The binder covers a surface of the UPF0102 protein GEU78_09960, from Actinomycetota, formed by a strand near the target's C terminus, a helix near its N terminus and the adjoining loops. The binder's second strand pairs with the target strand, its second helix lies against the target helix, and its N-terminal loop reaches across one end of the site.

Target sequence: MHARSKLGRAGEGLAADLYRRAGFTVLERNFRSGREEIDLVVARGGLLVFCEVKTRRSEEWGSPSEAVHPRKQAALRRVAGAWMSVRRDRLRSGPTEVRFDVVSVIVRGGRAEATLIADAF

Starting binder sequence: MPKAKEPFDPKKIKKAFKKLKKMMKKRGGLKVKLVEERDEEGTETLTLVVDDKNPKSDDEVFEALQEIAAALR

A model of the two together, with the target as the first chain:
Amino acid sequence: MHARSKLGRAGEGLAADLYRRAGFTVLERNFRSGREEIDLVVARGGLLVFCEVKTRRSEEWGSPSEAVHPRKQAALRRVAGAWMSVRRDRLRSGPTEVRFDVVSVIVRGGRAEATLIADAF
Amino acid sequence: MPKAKEPFDPKKIKKAFKKLKKMMKKRGGLKVKLVEERDEEGTETLTLVVDDKNPKSDDEVFEALQEIAAALR
Repeated sequence: MHARSKLGRAGEGLAADLYRRAGFTVLERNFRSGREEIDLVVARGGLLVFCEVKTRRSEEWGSPSEAVHPRKQAALRRVAGAWMSVRRDRLRSGPTEVRFDVVSVIVRGGRAEATLIADAF
Repeated sequence: MPKAKEPFDPKKIKKAFKKLKKMMKKRGGLKVKLVEERDEEGTETLTLVVDDKNPKSDDEVFEALQEIAAALR
């Protein structure tokens, strides 16, 4: 077992809490379609958000706003489409806007931060 | 252009800021911030930061971040 899967689950919980602070309701966690997964699906009014959560430790810095690789973007769009198809009962009507977010969690040197990046791709 | 004005619920964010400010007055050795920003490209971010002046480990700082986020609920 990887310590990473435990850290990843903790990061997803943190992201869910941040979305609740930002006025969202969490509709789904860890939805899978085929070999692909979306970490969080959240909503506020007519806005539906699909979110990838990235959790990193320490010495290899990356920018919190580092772009999601195009192949990953395409995969996330496919799994979002699958979610909307399978989970129609969780939507009162079709959303008026769909957004893809990233939450970046970084822990280093006595500092921990979680950044919710709206409309990341 | 009104599209970017509601990436997060402004009333909920304002409440979170107030609660965090109150929590910060009661903490020693631990700095906590909630920051809403817009970058040059118009991207909106919301960042929760925990900074420990005397950290024992990264795990303890991460746990503090989780606890603060949950407490703001």

None of these binders has been made or tested, so all structures and outcomes are computed rather than measured. Each trial is compared with the working design, the best so far.

The predicted effect of E44S with D52L, in trial 1, is that binding gets stronger. Both positions lie in the binder's second strand and keep their backbone hydrogen bonds, to target A118 and G110 respectively. Elsewhere, binder K3 gains a salt bridge with target D119. Neither substitution can be credited alone, and both enter the working design.

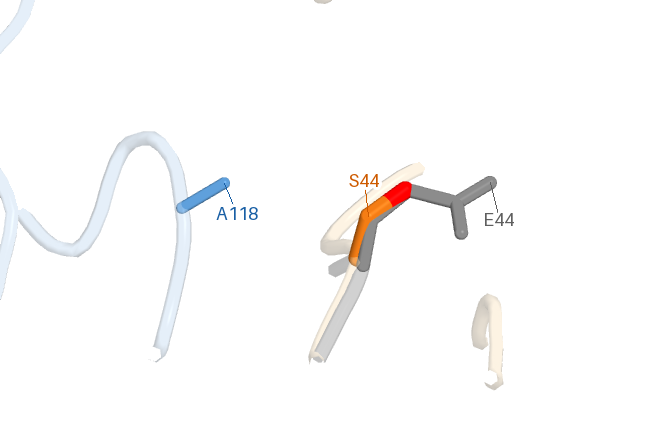
E44S beside target A118, with the old side chain gray, the new one orange and the target's residues blue. These views use one predicted model apiece and draw its polar contacts as dashes; the text follows the consensus of the predictions, so the two can differ.

Trial 2 is the D9S variant. Predicted verdict: impaired binder. In the binder's N-terminal loop, D9 makes a backbone hydrogen bond with target A22, whereas serine holds no lasting contact. Aspartate may help shape the loop for that bond, and it stays.

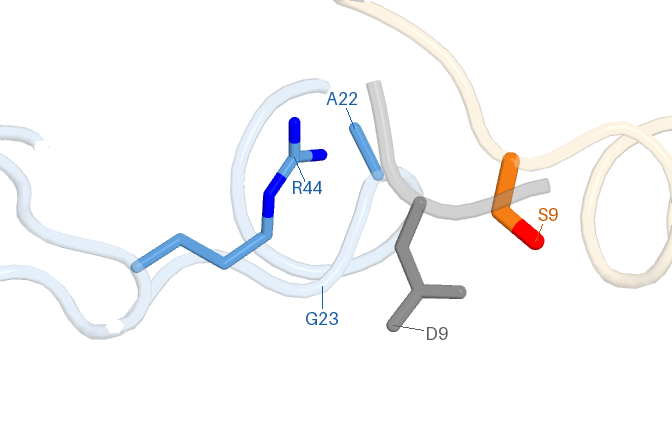
D9S near target A22, G23 and R44.

Trial 3, A70E: a much worse binder, by prediction. A70, in the binder's second helix, hydrogen bonds through its backbone to target R21. Glutamate loses that bond and only grazes target D17, whose negative charge may repel it. Alanine is kept.

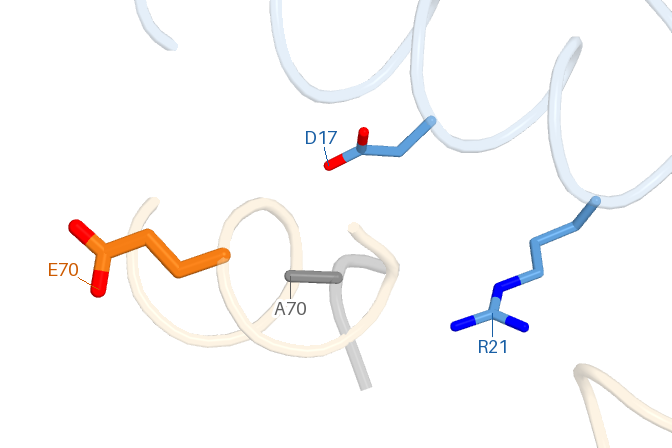
A70E with target D17 and R21.

In trial 4, A4T is expected to strengthen binding. Alanine in the binder's N-terminal loop scarcely reaches target E97, while threonine hydrogen bonds to target D119 through both backbone and side chain. A small hydroxyl group suits this acidic spot and probably helps tether the loop. Binder E6 also gains a salt bridge with target R44, though binder K3 loses its bridge to target D119. A4T is carried forward.

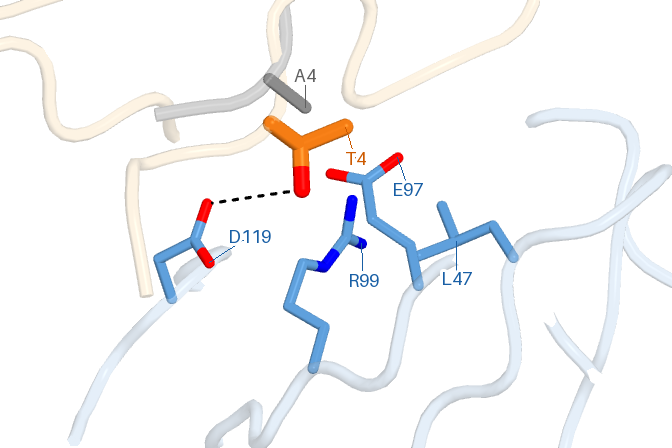
A4T among target L47, E97, R99 and D119.

Trial 5 is L46Q, and the computed verdict is a severely impaired binder. This strand position still pairs with the backbone of target L116, but leucine's packing against target L18 is gone. A polar amide seems a poor partner for that hydrophobic side chain, and leucine remains.

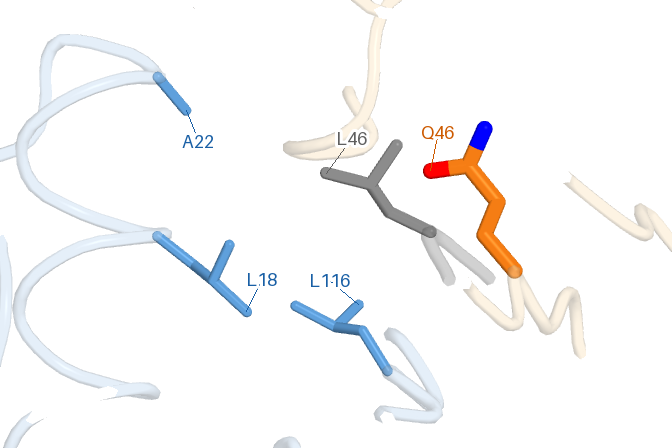
L46Q with target L18, A22 and L116.

Trial 6, F62H: far worse predicted binding. From the binder's second helix, F62 nestles among target L7, A10, L14, V105 and V107. Histidine retains only target A10, which suggests that a smaller, more polar ring cannot fill this hydrophobic pocket. The substitution is dropped.

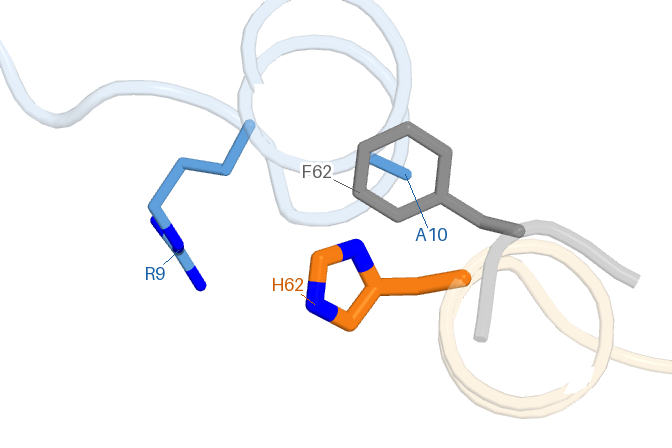
F62H near target R9 and A10, with the old binder laid onto the new pose.

In trial 7, F62Y with L65V is predicted to weaken binding. Tyrosine keeps target L7 and V107, touches target K6 and hydrogen bonds to target R57, but gives up the pocket's A10, L14 and V105. One helical turn along, valine still meets target L14 but loses leucine's contact with target A112. Either loss of packing could be responsible, and neither substitution is kept.

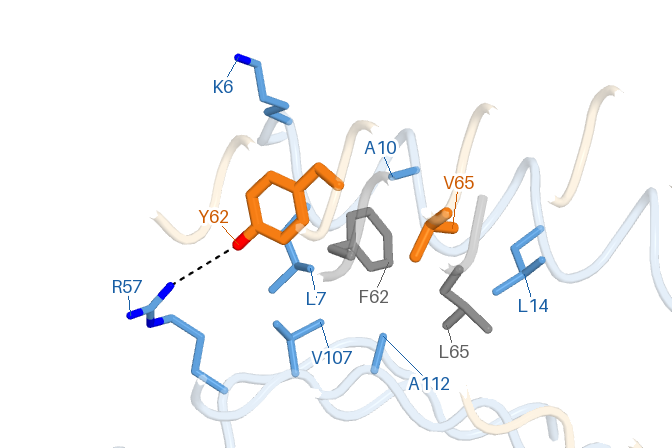
F62Y and L65V with target K6, L7, A10, L14, R57, V107 and A112.

Trial 8 is the I68A variant. Predicted verdict: improved binder. Neither residue at this position in the second helix makes a lasting target contact, so direct contacts do not explain the gain. Target R21 trades hydrogen bonds to binder A69 and A70 for contacts with binder K12 and I13, perhaps because the helices settle differently. I68A joins the working design.

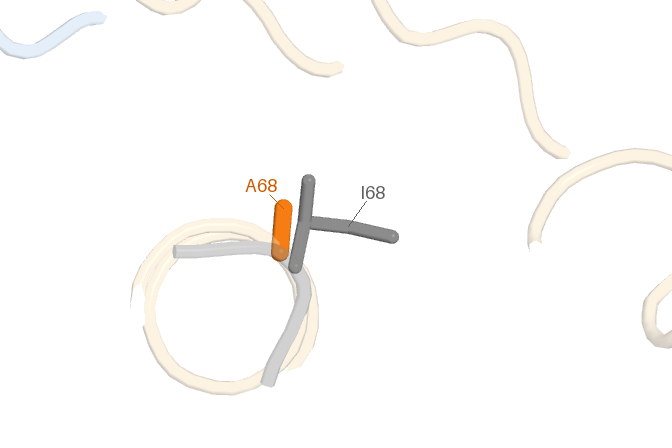
I68A, with no target residue close enough to be drawn.

Trial 9, V50I: a much worse binder, as modelled. The strand's backbone bond to target A112 survives, and isoleucine adds packing against that residue. Binder K12 and I13, however, lose target R21. The extra bulk may shift the binder, though the local contacts leave the large drop unexplained. Valine stays.

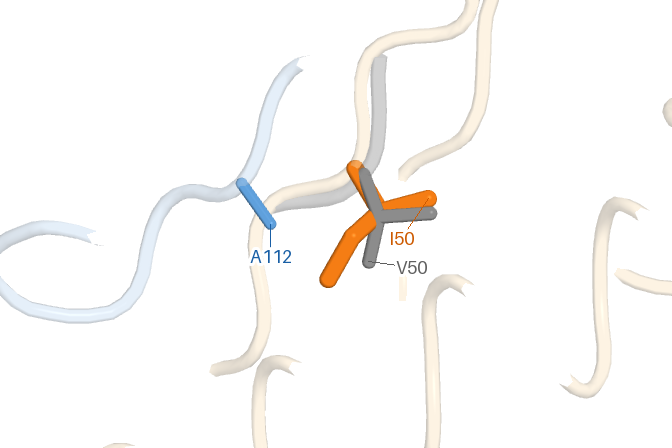
V50I beside target A112.

In trial 10, D51N with V61M is expected to leave binding about the same. On the binder's strand, asparagine rests against target R111 as aspartate does. On its second helix, methionine keeps valine's contacts with target G110, R111 and A112 and adds target V107. The pair brings no evident benefit and is not adopted.

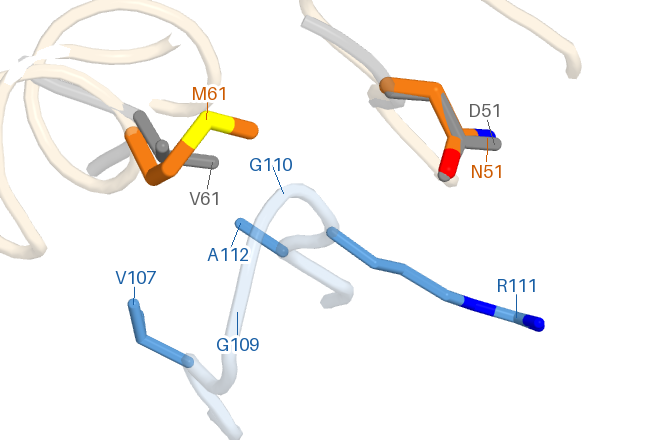
V61M and D51N with target V107, G109, G110, R111 and A112.

Trial 11 combines S44Y and V50Q, and the predicted verdict is a greatly impaired binder. In the working design, these strand positions pair with target A118 and A112 respectively. The variant cannot be placed reliably on the target, so its contacts are unknown and neither substitution can be singled out. Both are discarded.

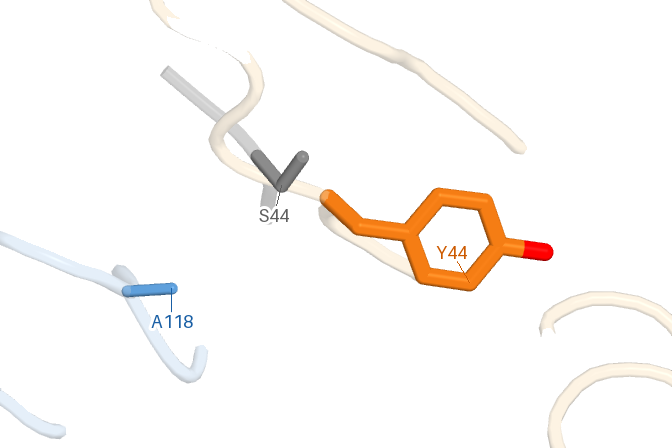
S44Y near target A118, with the variant laid onto the earlier design's pose.

Trial 12, L65R: far worse computed binding. L65, in the binder's second helix, lies against target L14, A112 and E113. Arginine keeps only target A112 of these and reaches to the backbone of target G109. That hydrogen bond probably cannot repay the cost of putting a charge in a largely hydrophobic site. Leucine is retained.

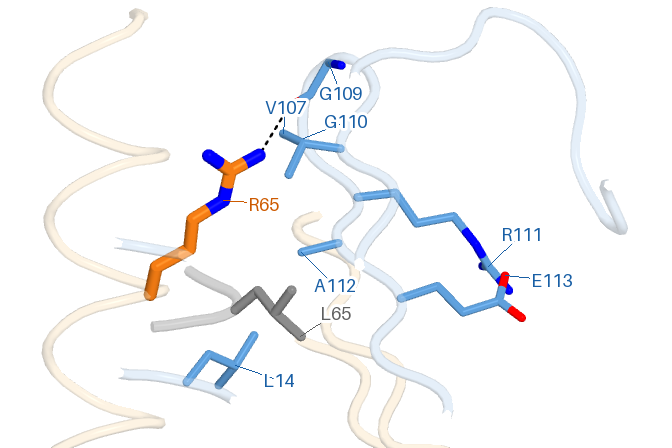
L65R among target residues including L14, G109, A112 and E113.

The expected effect of R73Y, in trial 13, is that binding gets much weaker. The binder's C-terminal arginine forms a salt bridge with target D17, despite the like charge of target R20 nearby. Tyrosine still touches target R20 and makes a backbone hydrogen bond to target R21, but the bridge is lost. That charge pair appears to outweigh the repulsion, and arginine stays.

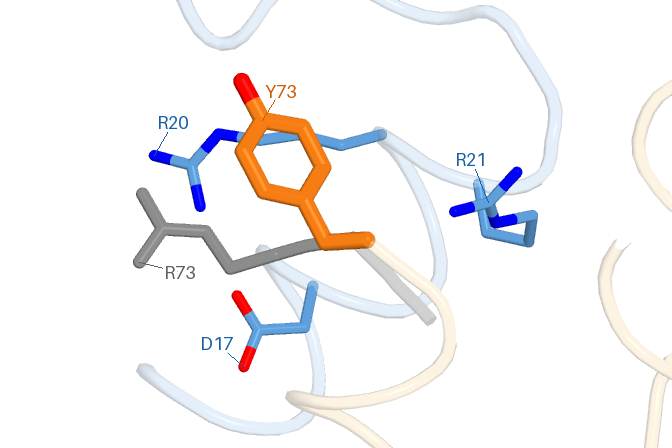
R73Y with target D17, R20 and R21.

Trial 14 pairs L52H with R73Y. Predicted verdict: severely impaired binder. Histidine preserves the strand's backbone bond to target G110, while tyrosine again loses target D17. R73Y alone causes a large predicted drop, so little can be said about L52H. Neither is carried forward.

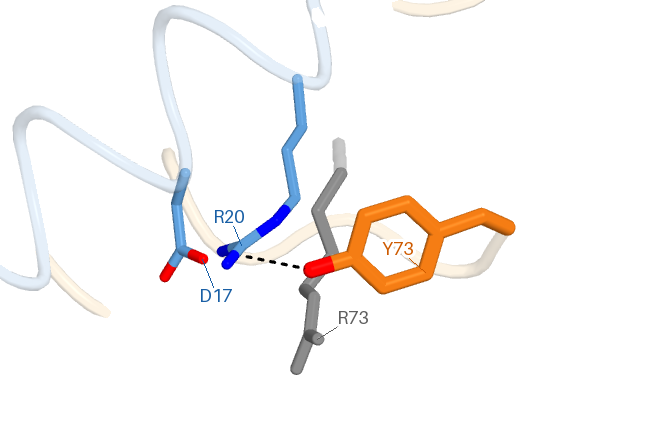
R73Y near target D17 and R20, with the old binder laid onto the new pose.

Trial 15, I13Q: a much worse binder, by prediction. From the binder's first helix, I13 sits against target R21 and A22, whereas glutamine only brushes the arginine. Binder K3 and T4 also lose contacts. A branched hydrophobic side chain probably seats this region better, and isoleucine remains.

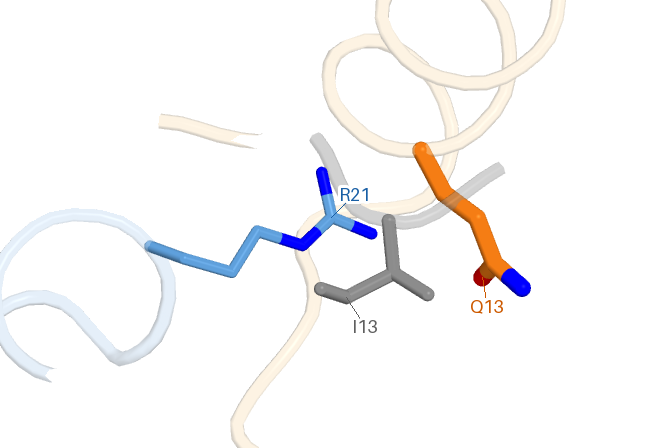
I13Q beside target R21, with the old binder laid onto the new pose.

In trial 16, P7D is expected to weaken binding. The backbone of binder P7 hydrogen bonds to target R99, while aspartate makes only glancing contact with target R44. Binder T4 also loses its bonds to target E97 and D119, suggesting that proline's rigidity positions the N-terminal loop. Proline is kept.

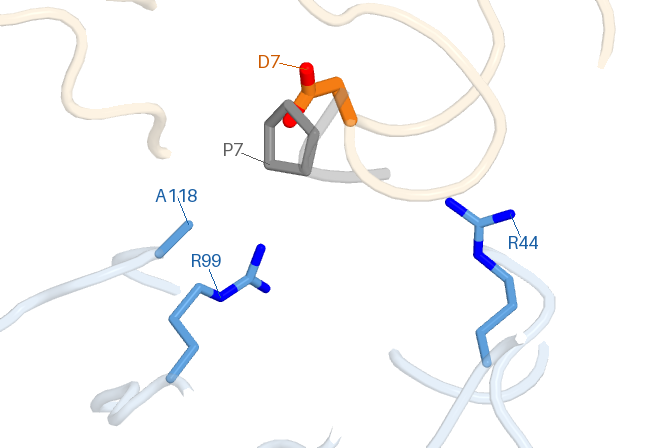
P7D with target R44, R99 and A118.

The best design overall comes from trial 8 and carries A4T, E44S, D52L and I68A. It is predicted to bind far better than the start, with a confidently modelled interface.

Final binder sequence: MPKTKEPFDPKKIKKAFKKLKKMMKKRGGLKVKLVEERDEEGTSTLTLVVDLKNPKSDDEVFEALQEAAAALR

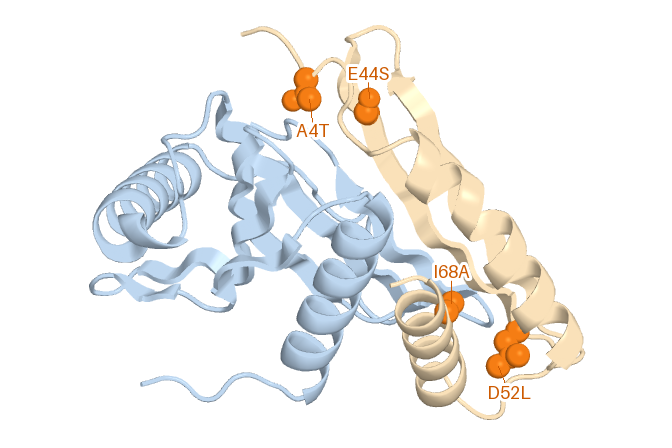
The whole final complex, with the target pale blue, the binder pale orange and the side chains that differ from the start as orange spheres.

The predictions favor a binder whose strand, from position 44 to 52, pairs with the target backbone from A118 to G110, with hydrophobic packing alongside. In the binder, that means leucine at 46 against target L18, phenylalanine at 62 in the pocket between the target's helix and strands, leucine at 65 against target L14, and isoleucine at 13 against target R21 and A22. Valine is preferred to isoleucine at binder position 50, as is alanine at 68, and S44 with L52 is preferred to the acidic pair.

Around the rim, the predictions favor binder T4 for hydrogen bonds to target E97 and D119, binder P7 and D9 for the loop's backbone contacts, and binder R73 opposite target D17. They argue against polar or charged replacements at the binder's hydrophobic positions, extra bulk at 50 and glutamate at 70.